The target is UPF0201 protein AOA66_0371, from Archaea.

Target sequence: MDEVDVHVEVEVNPTEDPEKVRKAVENIFGSVEFEVKTHGRGSLLIAKSKGIDGLTKLYNLLRRERIRDAARGVLFDGLEEKSTVFYLNKQVAYAGRISFSKPVAESPLGPIKVQIRCDNPRELIEWLAPKTT

Starting nanobody (VHH), numbered sequentially along the chain: QVQLQESGGGLVQAGGSLRLSCAASGRIDDIELFGWFRQAPGKEREFVAAIIWKISITNYADSVKGRFTISRDNAKNTVYLQMNSLKPEDTAVYYCAATTDLNARSDWQYWGQGTQVTVSS

Co-folded model of the target and the binder:
């Protein structure tokens, strides 16, 4: 029983509208339940999703944006035994698009951190972002 | 084209178990999802469970979580639905379905004939 867990973390800085940050996450991962924690002077949104629903929009966006080759590299770079970790640009996600980010410092507002856990993350990556050549 | 053949339906007492099978044939290489739907008399067909064929990732309706398990056997091109702790409200015709479209909700492309599951109180 290989159920996928999608775990998303994103900072909401004091100058940001929390609803726009929620929308950015929902644009990529669909309707998800959010948990909010106090974090520094702002907050941290945590979203979790299980199963196929947490992957469907991501799967489609990678194809629509024709970025599977770039995504493949990022997803393999984040590969661990039971997960892959990657980061998304928050502002681009609010626009309903995908731009991969580094974990630290490139966006002043911080990235969306995504961890996808499953039994065979290499197979998951091949399914999400197969070579297009 | 893809053909789907269900089996394993029948009559069972509440609290009992059944295992449904769906044998798939034809051009299944392009299929993204296999799944199970059900339709009780006078009601709309509802989603039960789905599996991504290639990587065994699953999804379930809330009403069956923890009781039903979808699985697959790639060597036999077969999808299963293990139904445990059955309730009278699980009584329905169960349909195996498949689609090439991950976005599909209830308009999947291929359907089996259905198998009756009846749960007596």
């Amino acid at each position: 029983m290989d159920e996928v867990d999608v775990h998303v973390e994103v900072e909401v800085n004091p100058t940001e509208d929390p609803e726009k940050v929620r929308k950015a996450v929902e644009n990529i991962f669909g309707s998800v339940e959010f948990e909010v924690k106090t974090h520094g002077r702002g907050s941290l949104l945590i979203a979790k999703s299980k199963g196929i629903d947490g992957l469907t929009k991501l799967y489609n966006l990678l194809r629509r944006e024709r970025i599977r080759d770039a995504a493949r590299g990022v997803l393999f770079d984040g590969l661990e035994e039971k997960s892959t970790v990657f980061y998304l640009n928050k502002q681009v996600a609010y626009a309903g698009r995908i731009s991969f980010s580094k974990p630290v410092a490139e966006s002043p507002l911080g990235p969306i951190k995504v961890q996808i856990r499953c039994d065979n993350p290499r197979e998951l990556i091949e399914w999400l972002a197969p070579k297009t050549t | 084209q893809v053909q789907l053949q269900e089996s394993g339906g029948g009559l069972v007492q509440a609290g009992g178990s059944l295992r449904l099978s769906c044998a798939a044939s034809g051009r299944i290489d392009d299929i993204e999802l296999f799944g199970w739907f059900r339709q009780a008399p006078g009601k709309e067909r509802e989603f039960v469970a789905a599996i991504i064929w290639k990587i065994s990732i699953t999804n379930y309706a809330d009403s069956v979580k923890g009781r039903f398990t979808i699985s697959r056997d790639n060597a036999k091109n077969t999808v299963y639905l293990q139904m445990n702790s059955l309730k009278p409200e699980d009584t329905a015709v169960y349909y195996c379905a498949a689609t090439t479209d991950l976005n599909a909700r209830s308009d999947w492309q291929y359907w089996g004939q259905g198998t009756q599951v009846t749960v007596s109180s």

Everything said here about binding, structures and outcomes alike, comes from computed predictions rather than measurements.

## Step 1: position 52

What happens when the binder's CDR2 takes I to K at position 52? The isoleucine rests against the target's I52 and W127. Predicted affinity is much lower, and the starting design remains the template on which the next change is made. No reliable binding pose emerges, probably because a charged side chain suits these hydrophobic partners poorly.

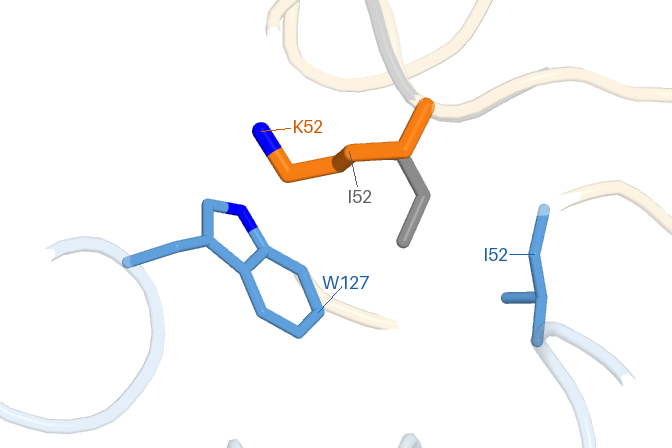
I to K at position 52, overlaid on the earlier pose near target I52 and W127, with the old side chain gray, the new one orange and target residues blue. Each close-up shows one of several predicted models, with close polar atoms joined by dashes; the text counts only contacts that most of the models share.

## Step 2: position 102

How does L to P at position 102, in CDR3, fare? The leucine lies against target T56, Y59 and W127. Predicted affinity is lower, so the template stays. The pose is uncertain, but proline may lack leucine's reach, and it also constrains the loop's backbone.

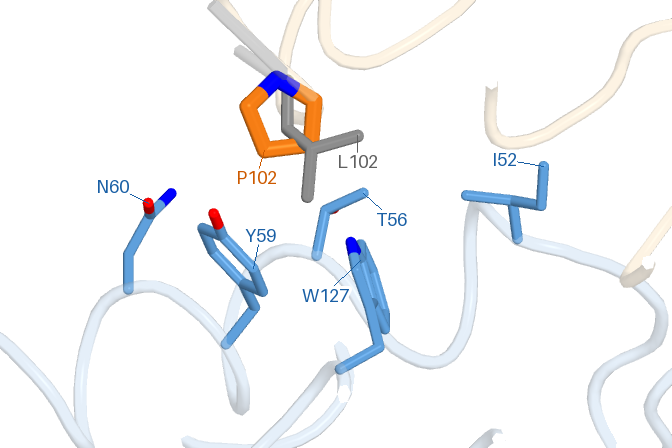
L to P at position 102, with target T56, Y59 and W127.

## Step 3: position 55

What does I to M at position 55 do? This CDR2 isoleucine meets target E123, L124 and W127. The change lowers predicted affinity and is dropped. The model cannot place this binder with confidence. Methionine is also hydrophobic, so the difference may lie in its longer, unbranched shape.

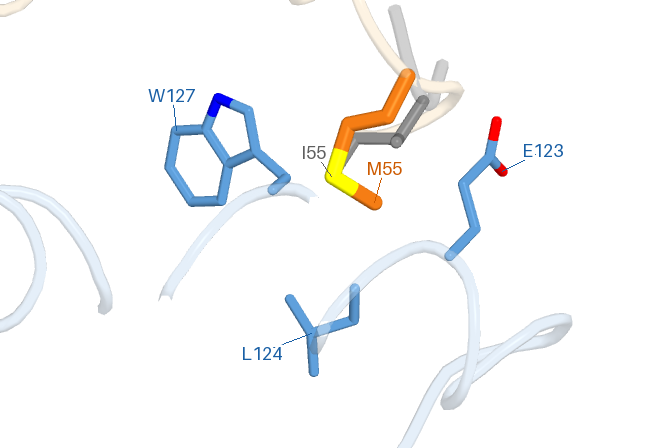
I to M at position 55, with target E123, L124 and W127.

## Step 4: positions 54 and 103

What follows from K to S at position 54 with N to D at position 103? In CDR2, K54 has no consistent partner, while N103 in CDR3 touches target T56 and hydrogen-bonds to target N60. Predicted affinity is about the same, and the template stands. S54 grazes target W127, D103 only brushes T56, and binder R105 gains a salt bridge to target D53, which may offset the lost hydrogen bond.

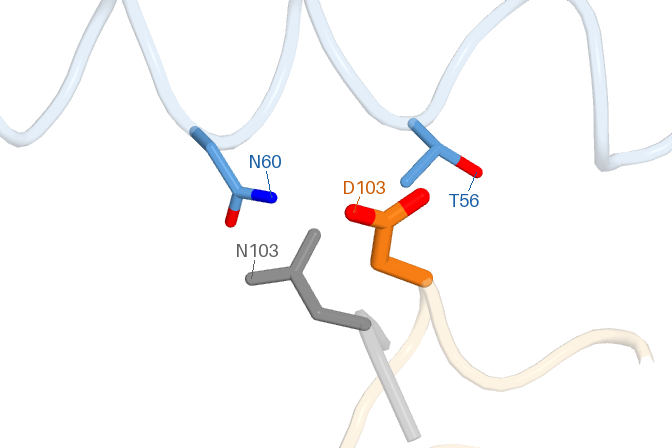
N to D at position 103, with target T56 and N60.

## Step 5: position 59

How does the binder respond to N to F at position 59? This CDR2 asparagine sits against target I52. Much lower predicted affinity rules the change out. No dependable pose is found, and a bulky ring may simply not fit where the small polar amide does.

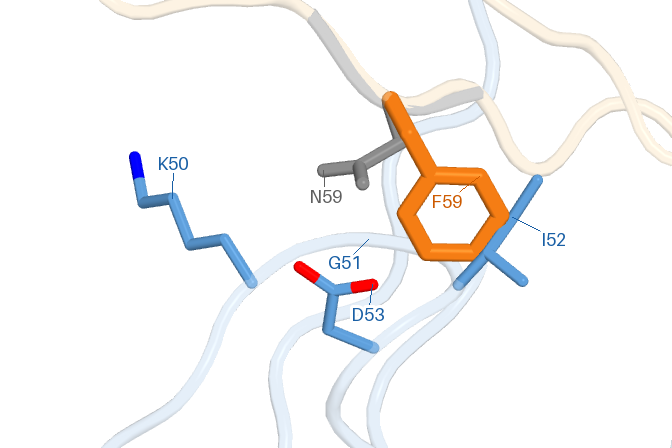
N to F at position 59, overlaid on the earlier pose near target G51, I52 and D53.

## Step 6: position 56

What comes of S to G at position 56, in CDR2? The serine only grazes target D2. Predicted affinity is higher, and this design becomes the template. Glycine makes the same faint contact, so contacts do not explain the gain. Its backbone freedom may help the loop settle against the target.

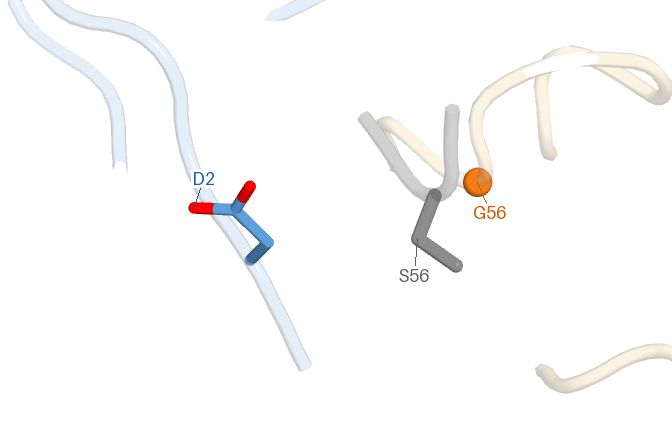
S to G at position 56, with target D2.

## Step 7: position 57

And I to V at position 57, next along CDR2? The isoleucine contacts target V4 and G51. Predicted affinity is higher, so V57 joins G56 in the template. Valine keeps both partners, adds target M1 and I52, and forms a backbone-to-backbone hydrogen bond with M1. Being one carbon smaller, it probably lets the two chains draw closer.

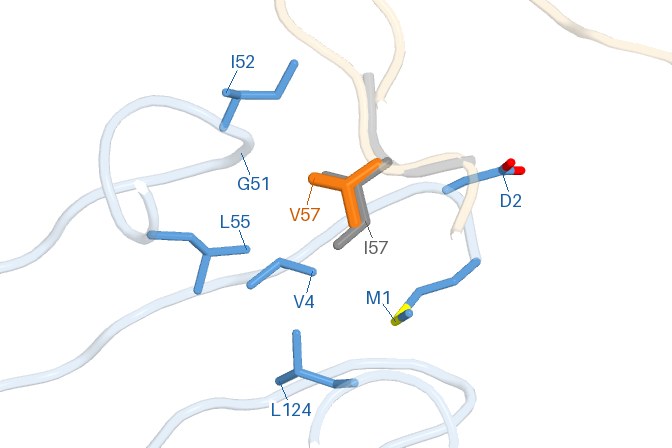
I to V at position 57, with target M1, V4, G51 and I52.

## Step 8: position 56

With V57 in place, what does G to S at position 56 do? The glycine lightly touches target M1 and D2. Restoring serine gives lower predicted affinity, so glycine stays. S56 brushes only M1, while binder I55 loses its contact with M1 and V57 its backbone bond there. Position 56 seems to act through its neighbours.

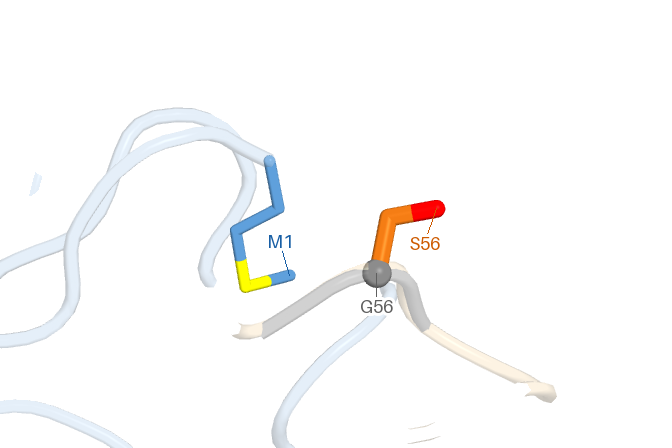
G to S at position 56, with target M1.

## Step 9: positions 55 and 58

What about I to V at position 55 with T to V at position 58, both in CDR2? I55 now contacts target M1, E123 and W127, and T58 hydrogen-bonds to the backbone of target D2. Predicted affinity is far lower, and neither change is kept. The pose is unresolved. Valine has less reach than isoleucine and lacks threonine's hydroxyl, so either change could be responsible.

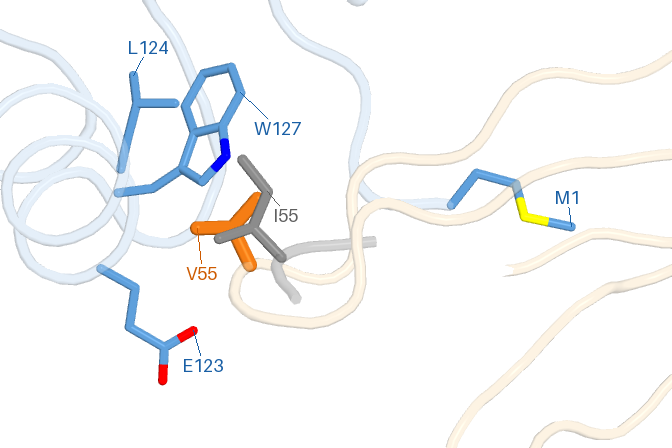
I to V at position 55, with target M1, E123, L124 and W127.

## Step 10: position 56

What is the effect of G to D at position 56? Glycine has only glancing contact with target M1 and D2. The template holds, since predicted affinity is much lower. Aspartate skims target D2 and E123, binder I55 loses M1, and V57 loses both its backbone bond to M1 and its contact with target G51. Repulsion from the two acidic residues may add to the cost of giving up glycine.

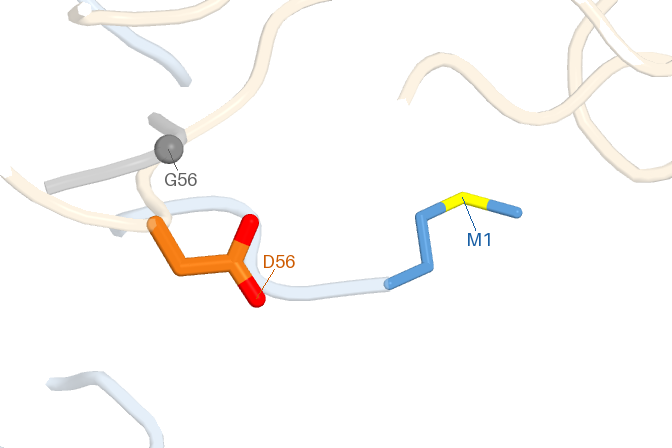
G to D at position 56, with target M1.

## Step 11: position 55

Where does I to Y at position 55 lead? The isoleucine nestles against target M1, E123 and W127. With tyrosine, predicted affinity is much lower, and the change is discarded. No trustworthy pose results, perhaps because the ring is too large for this site.

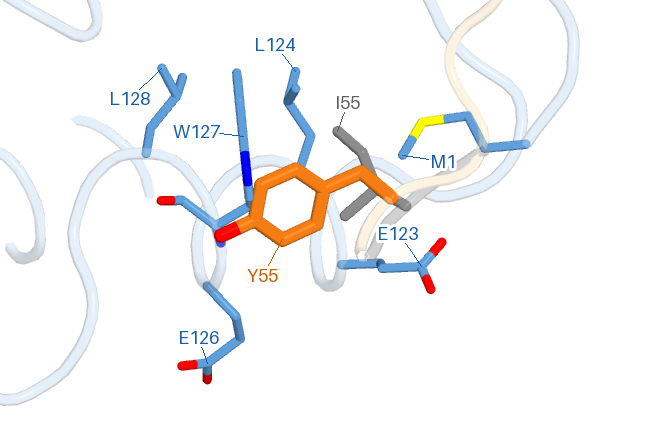
I to Y at position 55, overlaid on the earlier pose near target M1, E123, L124 and W127.

## Step 12: positions 52 and 55

How does I to L at both positions 52 and 55 turn out? Binder I52 touches target I52 and W127, and I55 touches target M1, E123 and W127. Predicted affinity is lower, so both isoleucines stay. The leucines keep every partner, L55 adds target L124, and binder E32 gains packing against target Y59, but binder N59 loses a hydrogen bond to target D53. Different branching at either position may shift the loop.

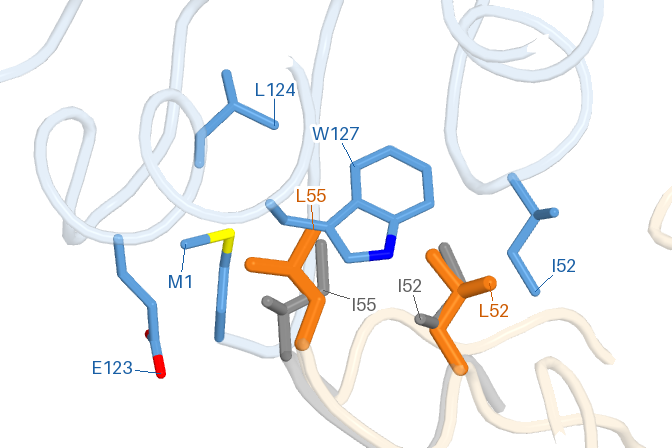
I to L at positions 52 and 55, with target M1, I52, E123, L124 and W127.

## Step 13: position 51

What does I to L at position 51 bring? This CDR2 residue makes only slight contact with target I52. Predicted affinity is essentially unchanged, as is the template. Leucine touches just as lightly, suggesting that this side chain contributes little at the interface.

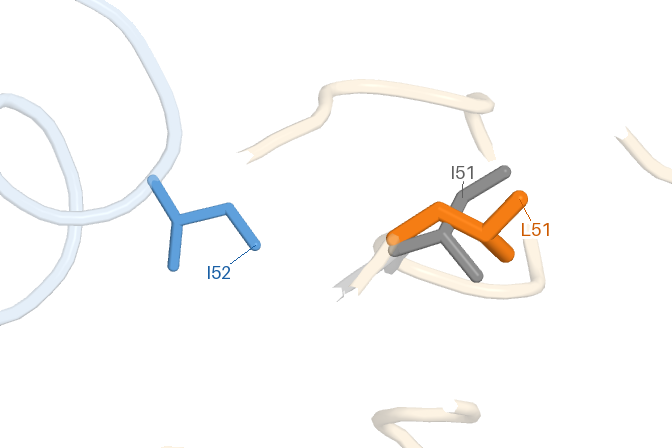
I to L at position 51, with target I52.

## Step 14: positions 32 and 55

What results from E to G at position 32 with I to R at position 55? E32, in CDR1, hydrogen-bonds to target Y59, and I55 meets target M1, E123 and W127. The pair is set aside with far lower predicted affinity. The binder has no convincing placement. Glycine removes a hydrogen-bonding side chain and arginine brings length and charge to a largely hydrophobic site, but their effects cannot be separated.

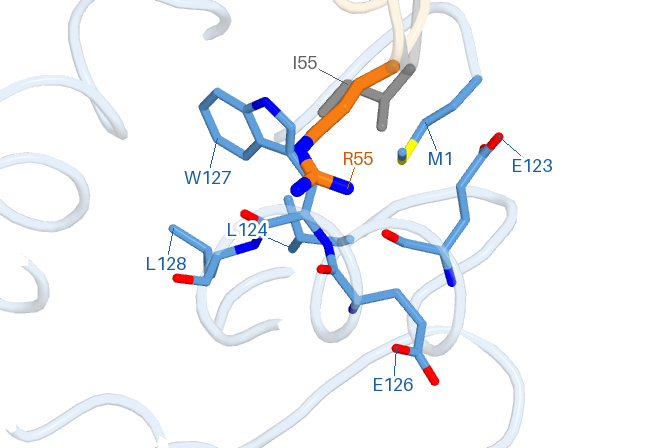
I to R at position 55, overlaid on the earlier pose near target M1, E123, L124 and W127.

## Step 15: positions 101 and 104

How does CDR3 take D to E at position 101 with A to I at position 104? Neither original residue touches the target consistently. Predicted affinity is higher, and both changes enter the template. E101 still has no partner, but I104 reaches target I52. Binder E32 gains packing with target Y59, and binder N59 with target G51. The hydrogen bond to target N60 passes from N103 to the backbone of L102. Added hydrophobic contact is a plausible cause, though neither change is tested alone.

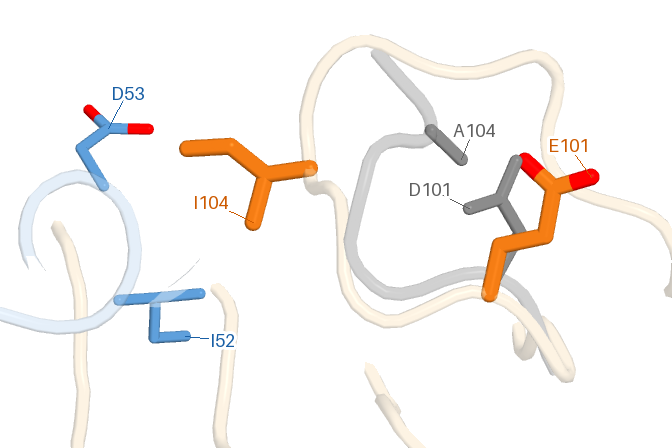
A to I at position 104 and D to E at position 101, with the old binder overlaid on the new pose near target I52 and D53.

## Step 16: positions 56 and 103

What of G to F at position 56 with N to T at position 103? G56 skims target M1 and D2, and N103 lies against target T56. Predicted affinity comes out lower, leaving the template as it is. F56 leans on D2, T103 hydrogen-bonds to target D53, and binder I55 gains target L124. Binder T58 and Y60 form backbone hydrogen bonds with target D2 and E3. However, I55 and V57 lose packing against M1, and V57 against target G51. These losses may outweigh the gains, with neither change singled out.

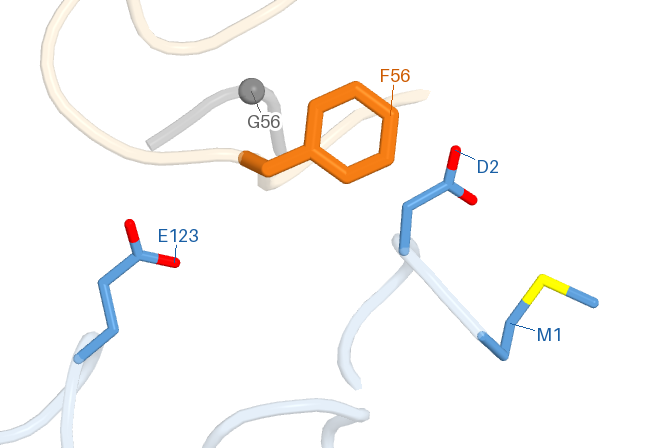
G to F at position 56, with target M1, D2 and E123.

## Step 17: position 55

What does I to M at position 55 do on the present template? The isoleucine contacts target M1, E123 and W127. Predicted affinity is much lower, so it stays. Methionine trades M1 for target L124, binder V57 also loses packing with M1, and binder N59 loses its bond to target D53. Binder L102 shifts its backbone bond from target N60 to T56 and gains target I52, while binder Y60 meets target E3. Isoleucine's shape may be what keeps CDR2 seated.

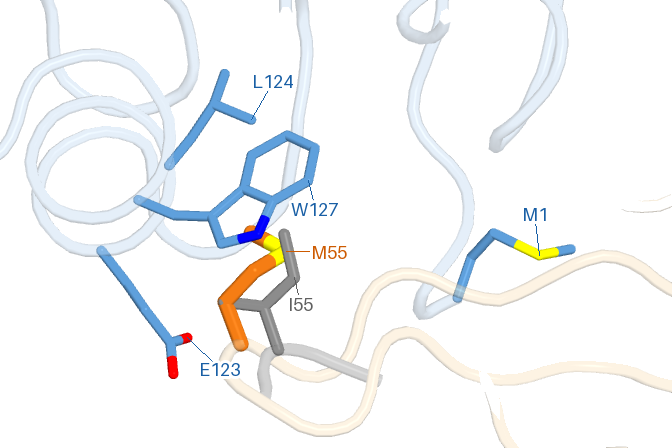
I to M at position 55, with target M1, E123, L124 and W127.

## Step 18: positions 32 and 57

What happens with E to L at position 32 and V to W at position 57? E32 hydrogen-bonds to target Y59 and lies against it. V57 touches target M1, V4, G51 and I52, with a backbone bond to M1. Predicted affinity is far lower, and both changes are dropped. The pose is in doubt. Leucine cannot make glutamate's hydrogen bond, and tryptophan may crowd valine's site, so either could matter.

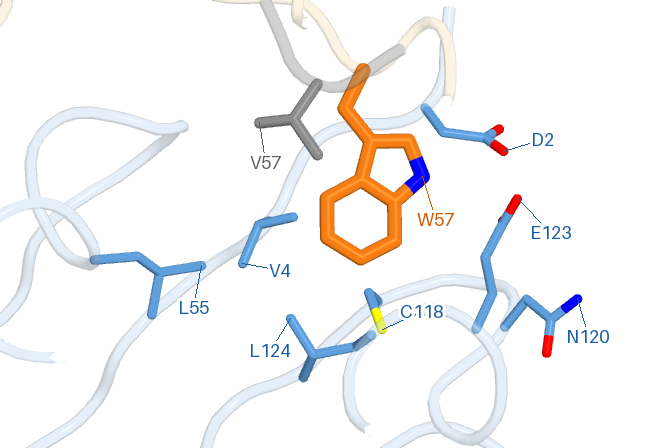
V to W at position 57, with target D2, V4, L55 and L124.

## What does this target want from a binder?

The best design comes from step 15 and carries G56, V57, E101 and I104. Its predicted affinity is much higher than the starting design's, and its interface is modelled with confidence.

Final sequence: QVQLQESGGGLVQAGGSLRLSCAASGRIDDIELFGWFRQAPGKEREFVAAIIWKIGVTNYADSVKGRFTISRDNAKNTVYLQMNSLKPEDTAVYYCAATTELNIRSDWQYWGQGTQVTVSS

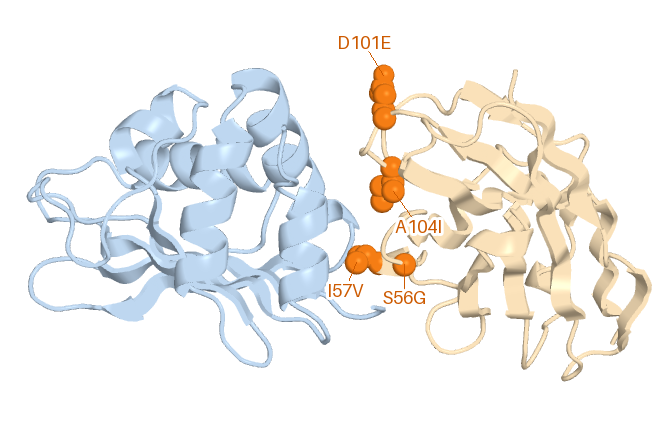
The final complex, with the target pale blue, the binder pale orange and side chains that differ from the start as orange spheres.

The predictions favor aliphatic side chains around the target's I52 and W127. Binder L33, I52, V57 and I104 gather around target I52, while binder I52, I55 and L102 meet W127. Shape appears to matter as well as hydrophobicity, since no design that replaces I55 matches its template. Near target M1, the favored pairing is glycine at binder position 56 and a compact valine at 57, which allows a backbone hydrogen bond.

Polar contacts complete the modelled interface: binder E32 with target Y59, binder N59 with target D53 and the backbone of target I52, and binder R105 with D53. Of these binder residues, only N59 is changed alone.

The predictions argue against lysine at binder position 52, methionine or tyrosine at 55, serine or aspartate at 56, phenylalanine at 59 and proline at 102.